User: How does this starting minibinder sit on its target, a DUF1832 domain-containing protein from Pseudomonadota?

Binder: DYLELAKKIKYFDAEELTEFAKDFVKDFLKEDMGVEDDEIEEYMENPDDWEVLALFVALFRTFLKEEKKQ

Target: MNMIEKLLSTNLTSSTITFYRLKKLASLAQTSEDHISRLGMALSLSEGSIQSDWMPNFLPHENRDEIGTSTKQIRGRTLFKEEIHIWMALTLRHQTPSDYEDWRQILRAHWERGVQQISLRSFEEGDWIRTLNSMLSE

The predicted pose of the binder on its target:
Amino acid sequence: MNMIEKLLSTNLTSSTITFYRLKKLASLAQTSEDHISRLGMALSLSEGSIQSDWMPNFLPHENRDEIGTSTKQIRGRTLFKEEIHIWMALTLRHQTPSDYEDWRQILRAHWERGVQQISLRSFEEGDWIRTLNSMLSE
Amino acid sequence: DYLELAKKIKYFDAEELTEFAKDFVKDFLKEDMGVEDDEIEEYMENPDDWEVLALFVALFRTFLKEEKKQ
């Protein structure tokens, strides 16, 4: 099975922090967690390289007691969809993952860093359309 | 000029942004990836504009940052 087929068939598991953020962001944007996940990955890919072991950290506005123990599972086919070649090309603009597991962890890391960045922007902006516009004004 | 586009985009409402994102992604697929018009139309038939928006964010931000470095 080639690299793309492996990535499309994989199952990615989020941190508990990312699960919490996805619930709140999906509600704010009135959309699915899968939509927010793809937007997050897109945002992080545009920021540059990432360590494969990157993990999210708490943001000042977040209540640690609310985060809980749940995680989100997402299939590669759901996260990457028909755009997998483009996501990999954008990754390669900044770094060269060494093998399938490295690719898998780098893409997981982008997913989680992106969701963290959307969370921060949504707190700073206060509403969804302003959050979205903030991503495009840099 | 991506910097000038970014200035215009900040005043878009959600509908204007969605339509601009669709046009931008279509142009990218055609001009940069060489995708045939039939395949582009098939891809864009999906009702979920969020997929197009994610691709737009990734591409537009990447190209904007690259322009700023020059």

Model: Mainly through its fourth helix. Binder W50, L55, F56 and V57 meet hydrophobic target residues, including W128, W87, L136 and L43, while R61, K65 and E66 form salt bridges. The structures, and every verdict on whether binding rises, falls or holds, are computed rather than measured.

User: What does I9->V/D48->Y/E66->R do? Binder I9 touches target L136, D48 hydrogen-bonds to H35, and E66 pairs with R93.

Model: Computed binding goes down sharply. V9 keeps its contact, but Y48 loses target H35, and R66 puts positive charge beside target R93. Either disruption could be responsible.

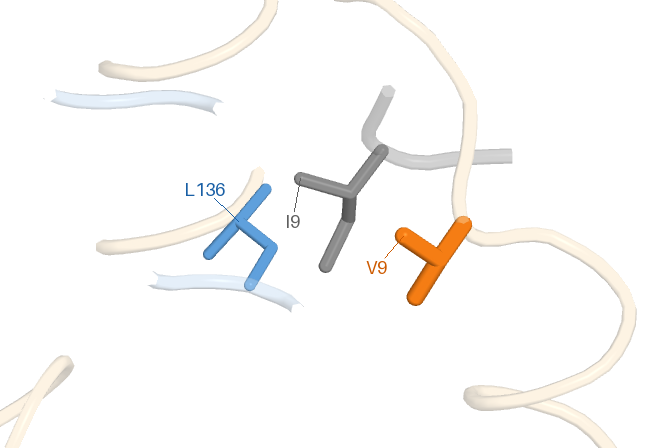
I9->V beside target L136, with the old side chain gray, the new one orange and target residues blue. Dashes in these pictures mark polar contacts in a single prediction; the description keeps to bonds found in a majority of the models.

User: And R61->K? The arginine contacts target L43, S46 and M135 and forms salt bridges with E47 and E138.

Model: It ranks about the same and is not kept. Lysine loses those bridges but hydrogen-bonds to the target backbone at M135 and S137, while binder K68 pairs with E138, perhaps compensating.

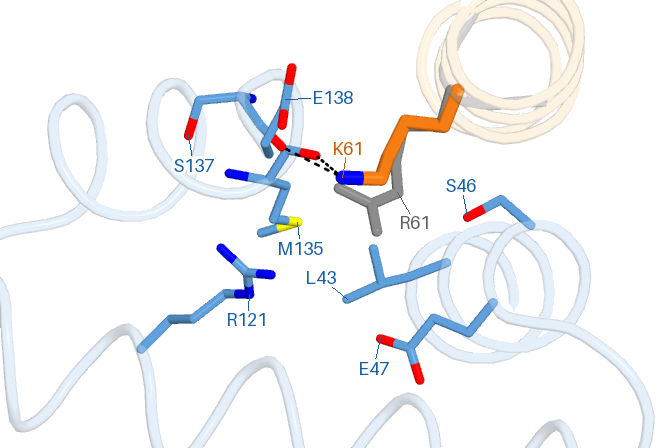
R61->K near target E47, M135, S137 and E138.

User: What about L29->E/A58->G/R61->Y? Besides R61's contacts, L29 grazes target I86 and A58 rests against A42.

Model: This variant underperforms badly in silico and cannot be placed reliably. Glycine may destabilize the helix, and tyrosine removes a charge, but their effects cannot be separated.

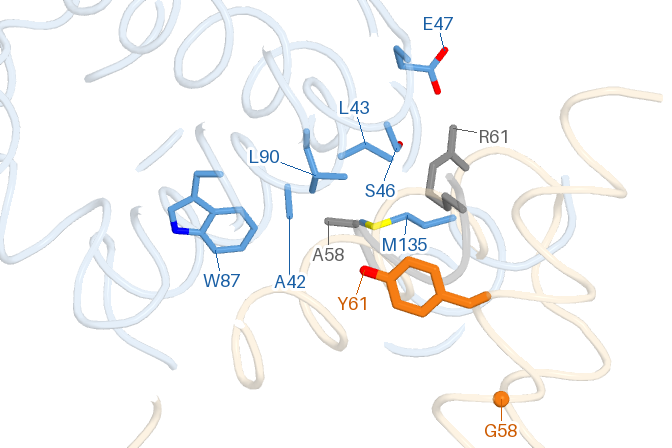
R61->Y/A58->G overlaid on the earlier pose, near target A42, S46 and E47.

User: Take A58->S/R61->E/K68->I. K68 hydrogen-bonds to the backbone of target E138.

Model: The modelled interaction gets much weaker, with no dependable pose. One plausible cause is repulsion between the new glutamate and target E47 and E138.

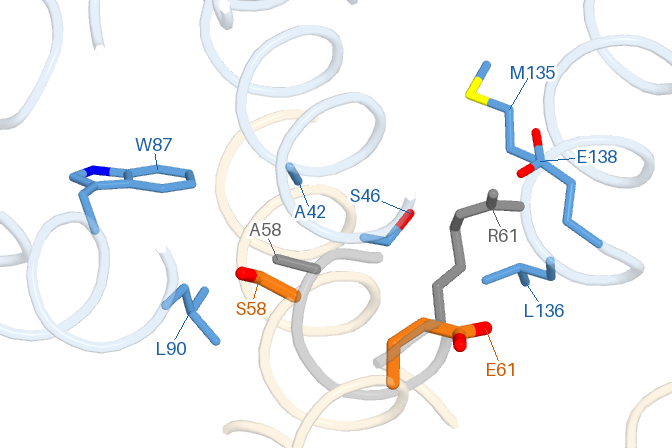
R61->E/A58->S near target A42, S46 and E138.

User: E31 has no lasting target contact. How does E31->N fare?

Model: Computed binding is essentially unchanged. Asparagine finds no partner either, which probably explains why.

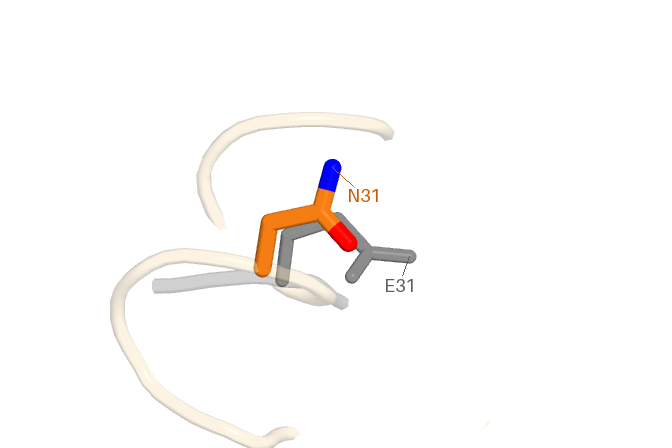
E31->N, with no target residue close enough to draw.

User: And E51->Q? E51 forms a salt bridge with target K81 and lies near the like-charged E83.

Model: It is predicted to impair binding. Glutamine hydrogen-bonds to target R38 and E83, while binder D48 leaves H35 entirely and pairs with K81. This rearranged polar network may fit less well.

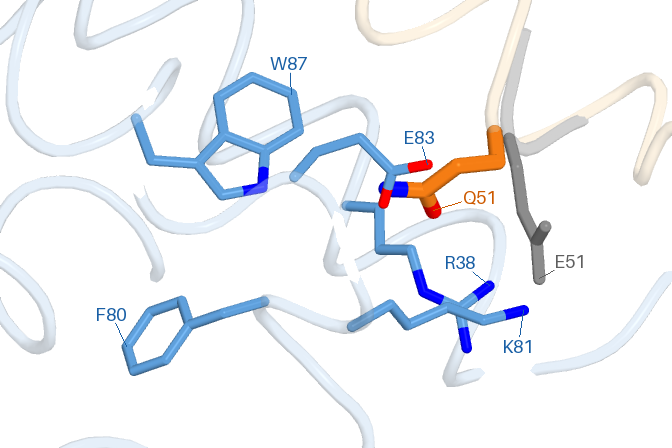
E51->Q among target R38, K81 and E83.

User: L53 lies against target L132. What happens with L53->V?

Model: The ranking hardly moves, so the starting design remains the current lead. The shorter valine only brushes L132, a loss possibly offset by binder W50 reaching target I36.

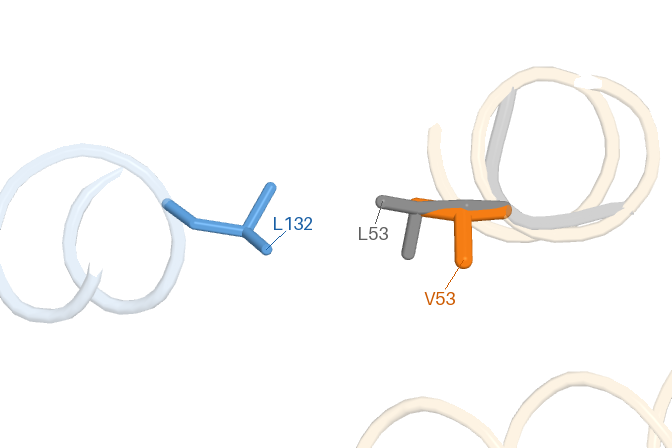
L53->V beside target L132.

User: How about E19->D/A54->S/V57->A? E19 has no stable partner, A54 touches target R38, and V57 meets L39 and L43.

Model: Computed binding goes up, making this the current lead. S54 keeps target R38 and adds a hydrogen bond to the L39 backbone, A57 retains L43, and D19 stays unengaged. Elsewhere, binder I9 trades L136 for a backbone hydrogen bond to N133, M33 reaches I86, and W50 reaches I36. Small side chains may let the helix settle more favorably, though no mutation earns the credit alone.

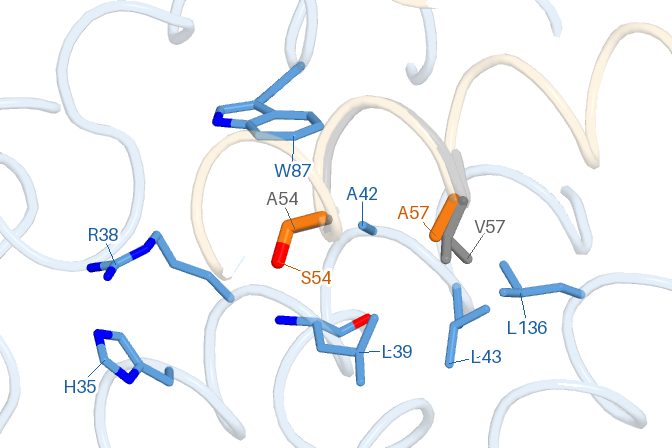
A54->S/V57->A near target R38, L39 and L43.

User: From there, what about Y11->E/F28->L/A57->G? Y11 and F28 lightly touch target N133 and I86, and A57 contacts L43.

Model: It ranks far worse. E11 and L28 lose their contacts, and G57 only skims target L43, S46 and L136. Despite new contacts elsewhere, trimming both aromatics and putting glycine in a helix may cost too much packing and stability.

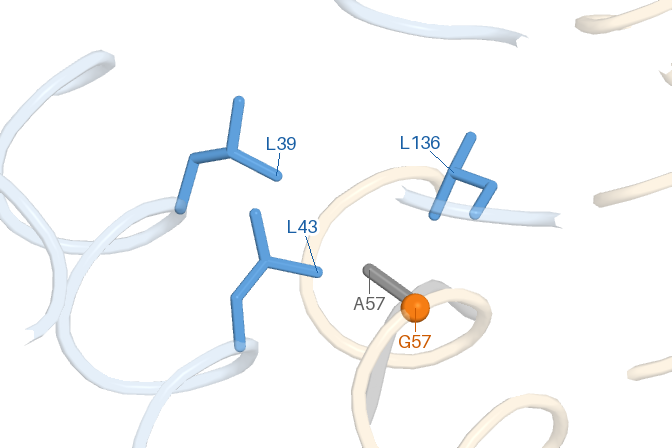
A57->G near target L39, L43 and L136.

User: A14 just reaches target I129. What does A14->I do?

Model: The modelled interaction gets weaker. Isoleucine sits more fully against I129, but binder I9, M33 and L53 lose contacts with target N133, I86 and L132, respectively. The added bulk may shift the binder.

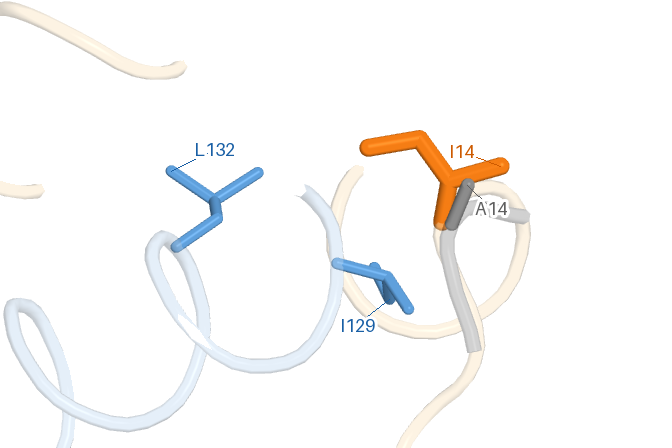
A14->I beside target I129 and L132.

User: And A6->Y, where alanine rests on target S137?

Model: Computed binding goes down steeply. Tyrosine adds contact with target L136, yet binder L17 and L53 both leave L132, and I9 loses its bond to N133. The ring may wedge the surfaces apart.

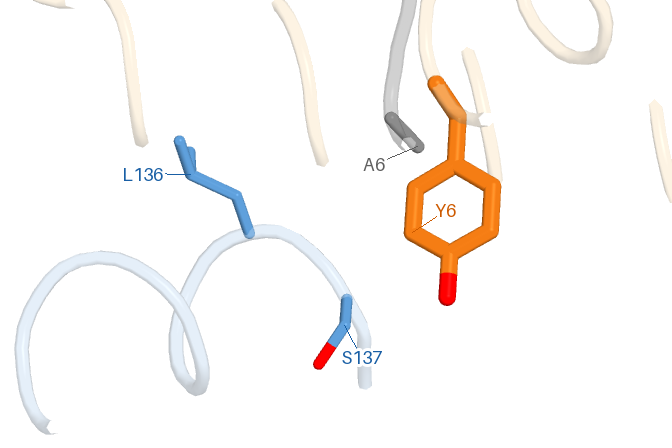
A6->Y beside target L136 and S137.

User: F12, in a loop, hydrogen-bonds through its backbone to target N133. What about F12->T?

Model: It underperforms in silico. The backbone bond survives and binder I9 gains target S137, so the contacts do not explain the decline.

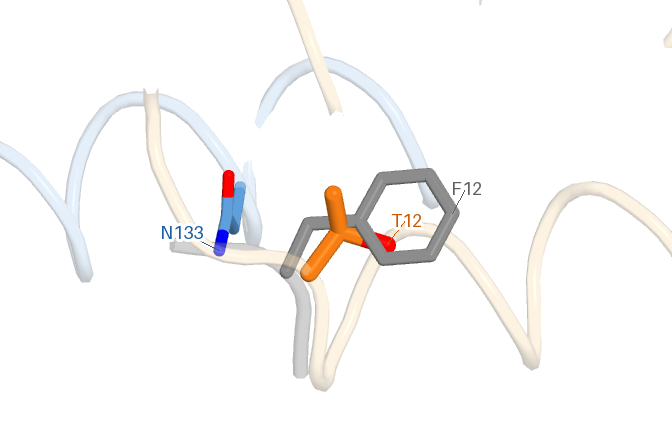
F12->T beside target N133.

User: Its neighbor D13 grazes target I129. How does D13->M fare?

Model: It is predicted to impair binding severely, and its placement is uncertain. So light a contact hardly accounts for that; aspartate might instead stabilize the start of the binder's second helix.

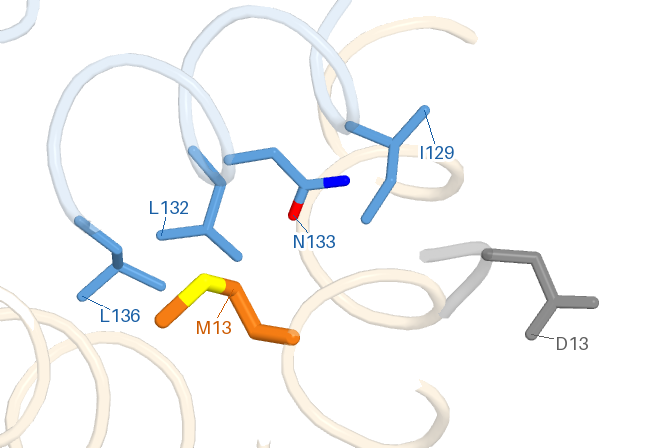
D13->M overlaid on the earlier pose, near target I129 and N133.

User: Consider L17->N/A57->V/R61->L. L17 touches target L132 and L136, A57 meets L43, and R61 bonds with L43, S46, E47 and M135.

Model: This variant ranks far worse and has no trustworthy pose. Valine was tolerated in the starting design, so suspicion falls on polar asparagine facing leucines and on losing the arginine's bonds.

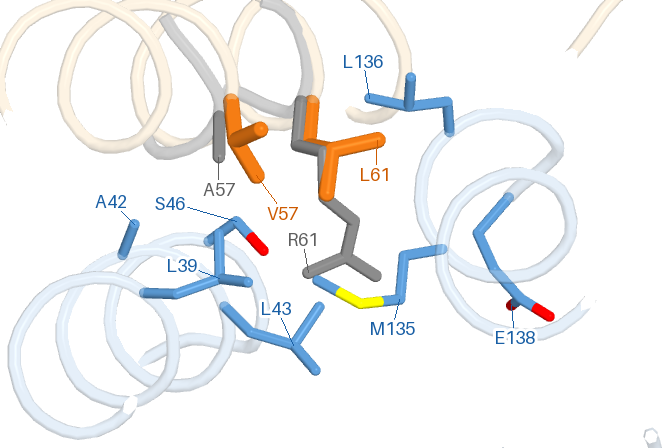
R61->L/A57->V near target L43, S46 and M135.

User: What does R61->K do in the current lead, where arginine makes those bonds and also touches target L136?

Model: Here it outperforms in silico and is carried forward. Lysine hydrogen-bonds to the target backbone at M135 and E138 and lies against M135 and L136. The same mutation was neutral earlier, so its benefit appears to depend on the intervening mutations, perhaps the smaller residue 57 one helical turn away.

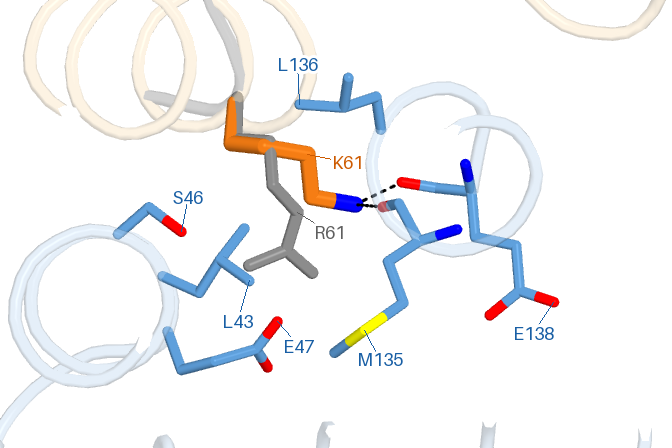
R61->K near target M135, L136 and E138.

User: And E45->K/P47->T/E51->V? Neither E45 nor P47 steadily contacts the target, while E51 pairs with K81 and touches E83.

Model: The modelled interaction gets stronger, and all three are kept. V51 rests against target R38 and K81, T47 brushes E83, and K45 stays free. Binder D48 loses its hydrogen bond to H35 but still touches it. Glutamine also removed the charge at 51 and ranked worse, so valine's nonpolar packing or the accompanying mutations are likelier explanations than relieved repulsion alone.

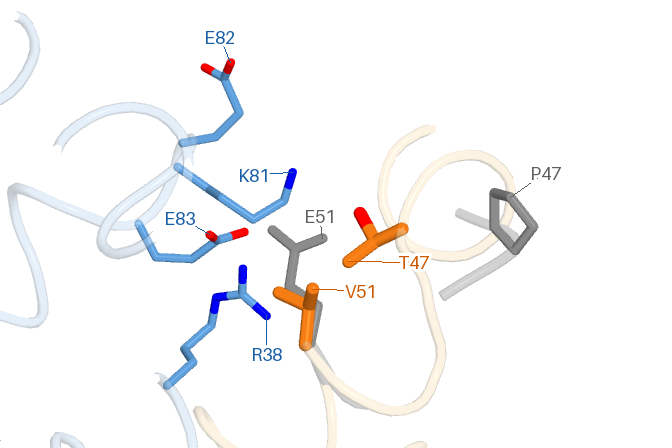
E51->V/P47->T near target R38, K81 and E83.

User: Which design ranks best overall?

Model: The one carrying E19->D/E45->K/P47->T/E51->V/A54->S/V57->A/R61->K. It ranks far better than the start, with a confidently predicted interface.

Sequence: DYLELAKKIKYFDAEELTDFAKDFVKDFLKEDMGVEDDEIEEYMKNTDDWVVLSLFAALFKTFLKEEKKQ

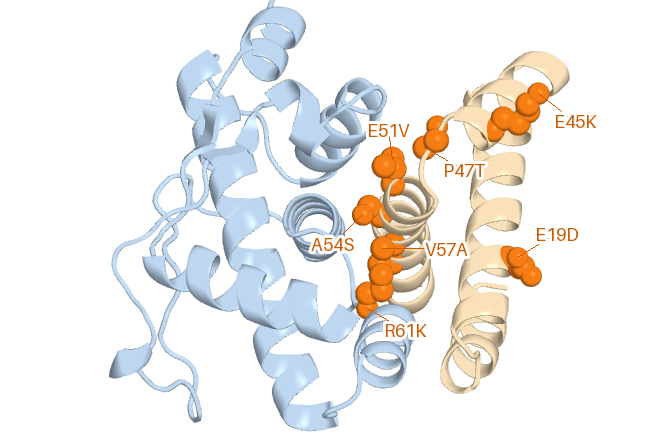
The final complex, with the target pale blue, the binder pale orange and mutated side chains as orange spheres.

User: What does this target want from a binder?

Model: The predictions favor a largely hydrophobic helix face: binder W50 against target H35 and W128, L55 against I86 and W87, and L53 and F56, helped by L17, against L132 and L136. They favor small residues at binder positions 54, 57 and 58, and valine at 51, though that evidence comes from combined mutations.

At the helix's far end, they favor lysine at 61, alongside S54 and A57, bonding to the target's terminal backbone. Complementary charges remain nearby, with binder K65 facing target E47 and binder E66 facing target R93.

They disfavor bulk at binder positions 6 and 14, the loop mutations F12->T and D13->M, and glutamine at 51. Combinations that put glycine in the main helix, remove the positive charge at 61 or reverse the charge at 66 are all predicted to bind far more weakly.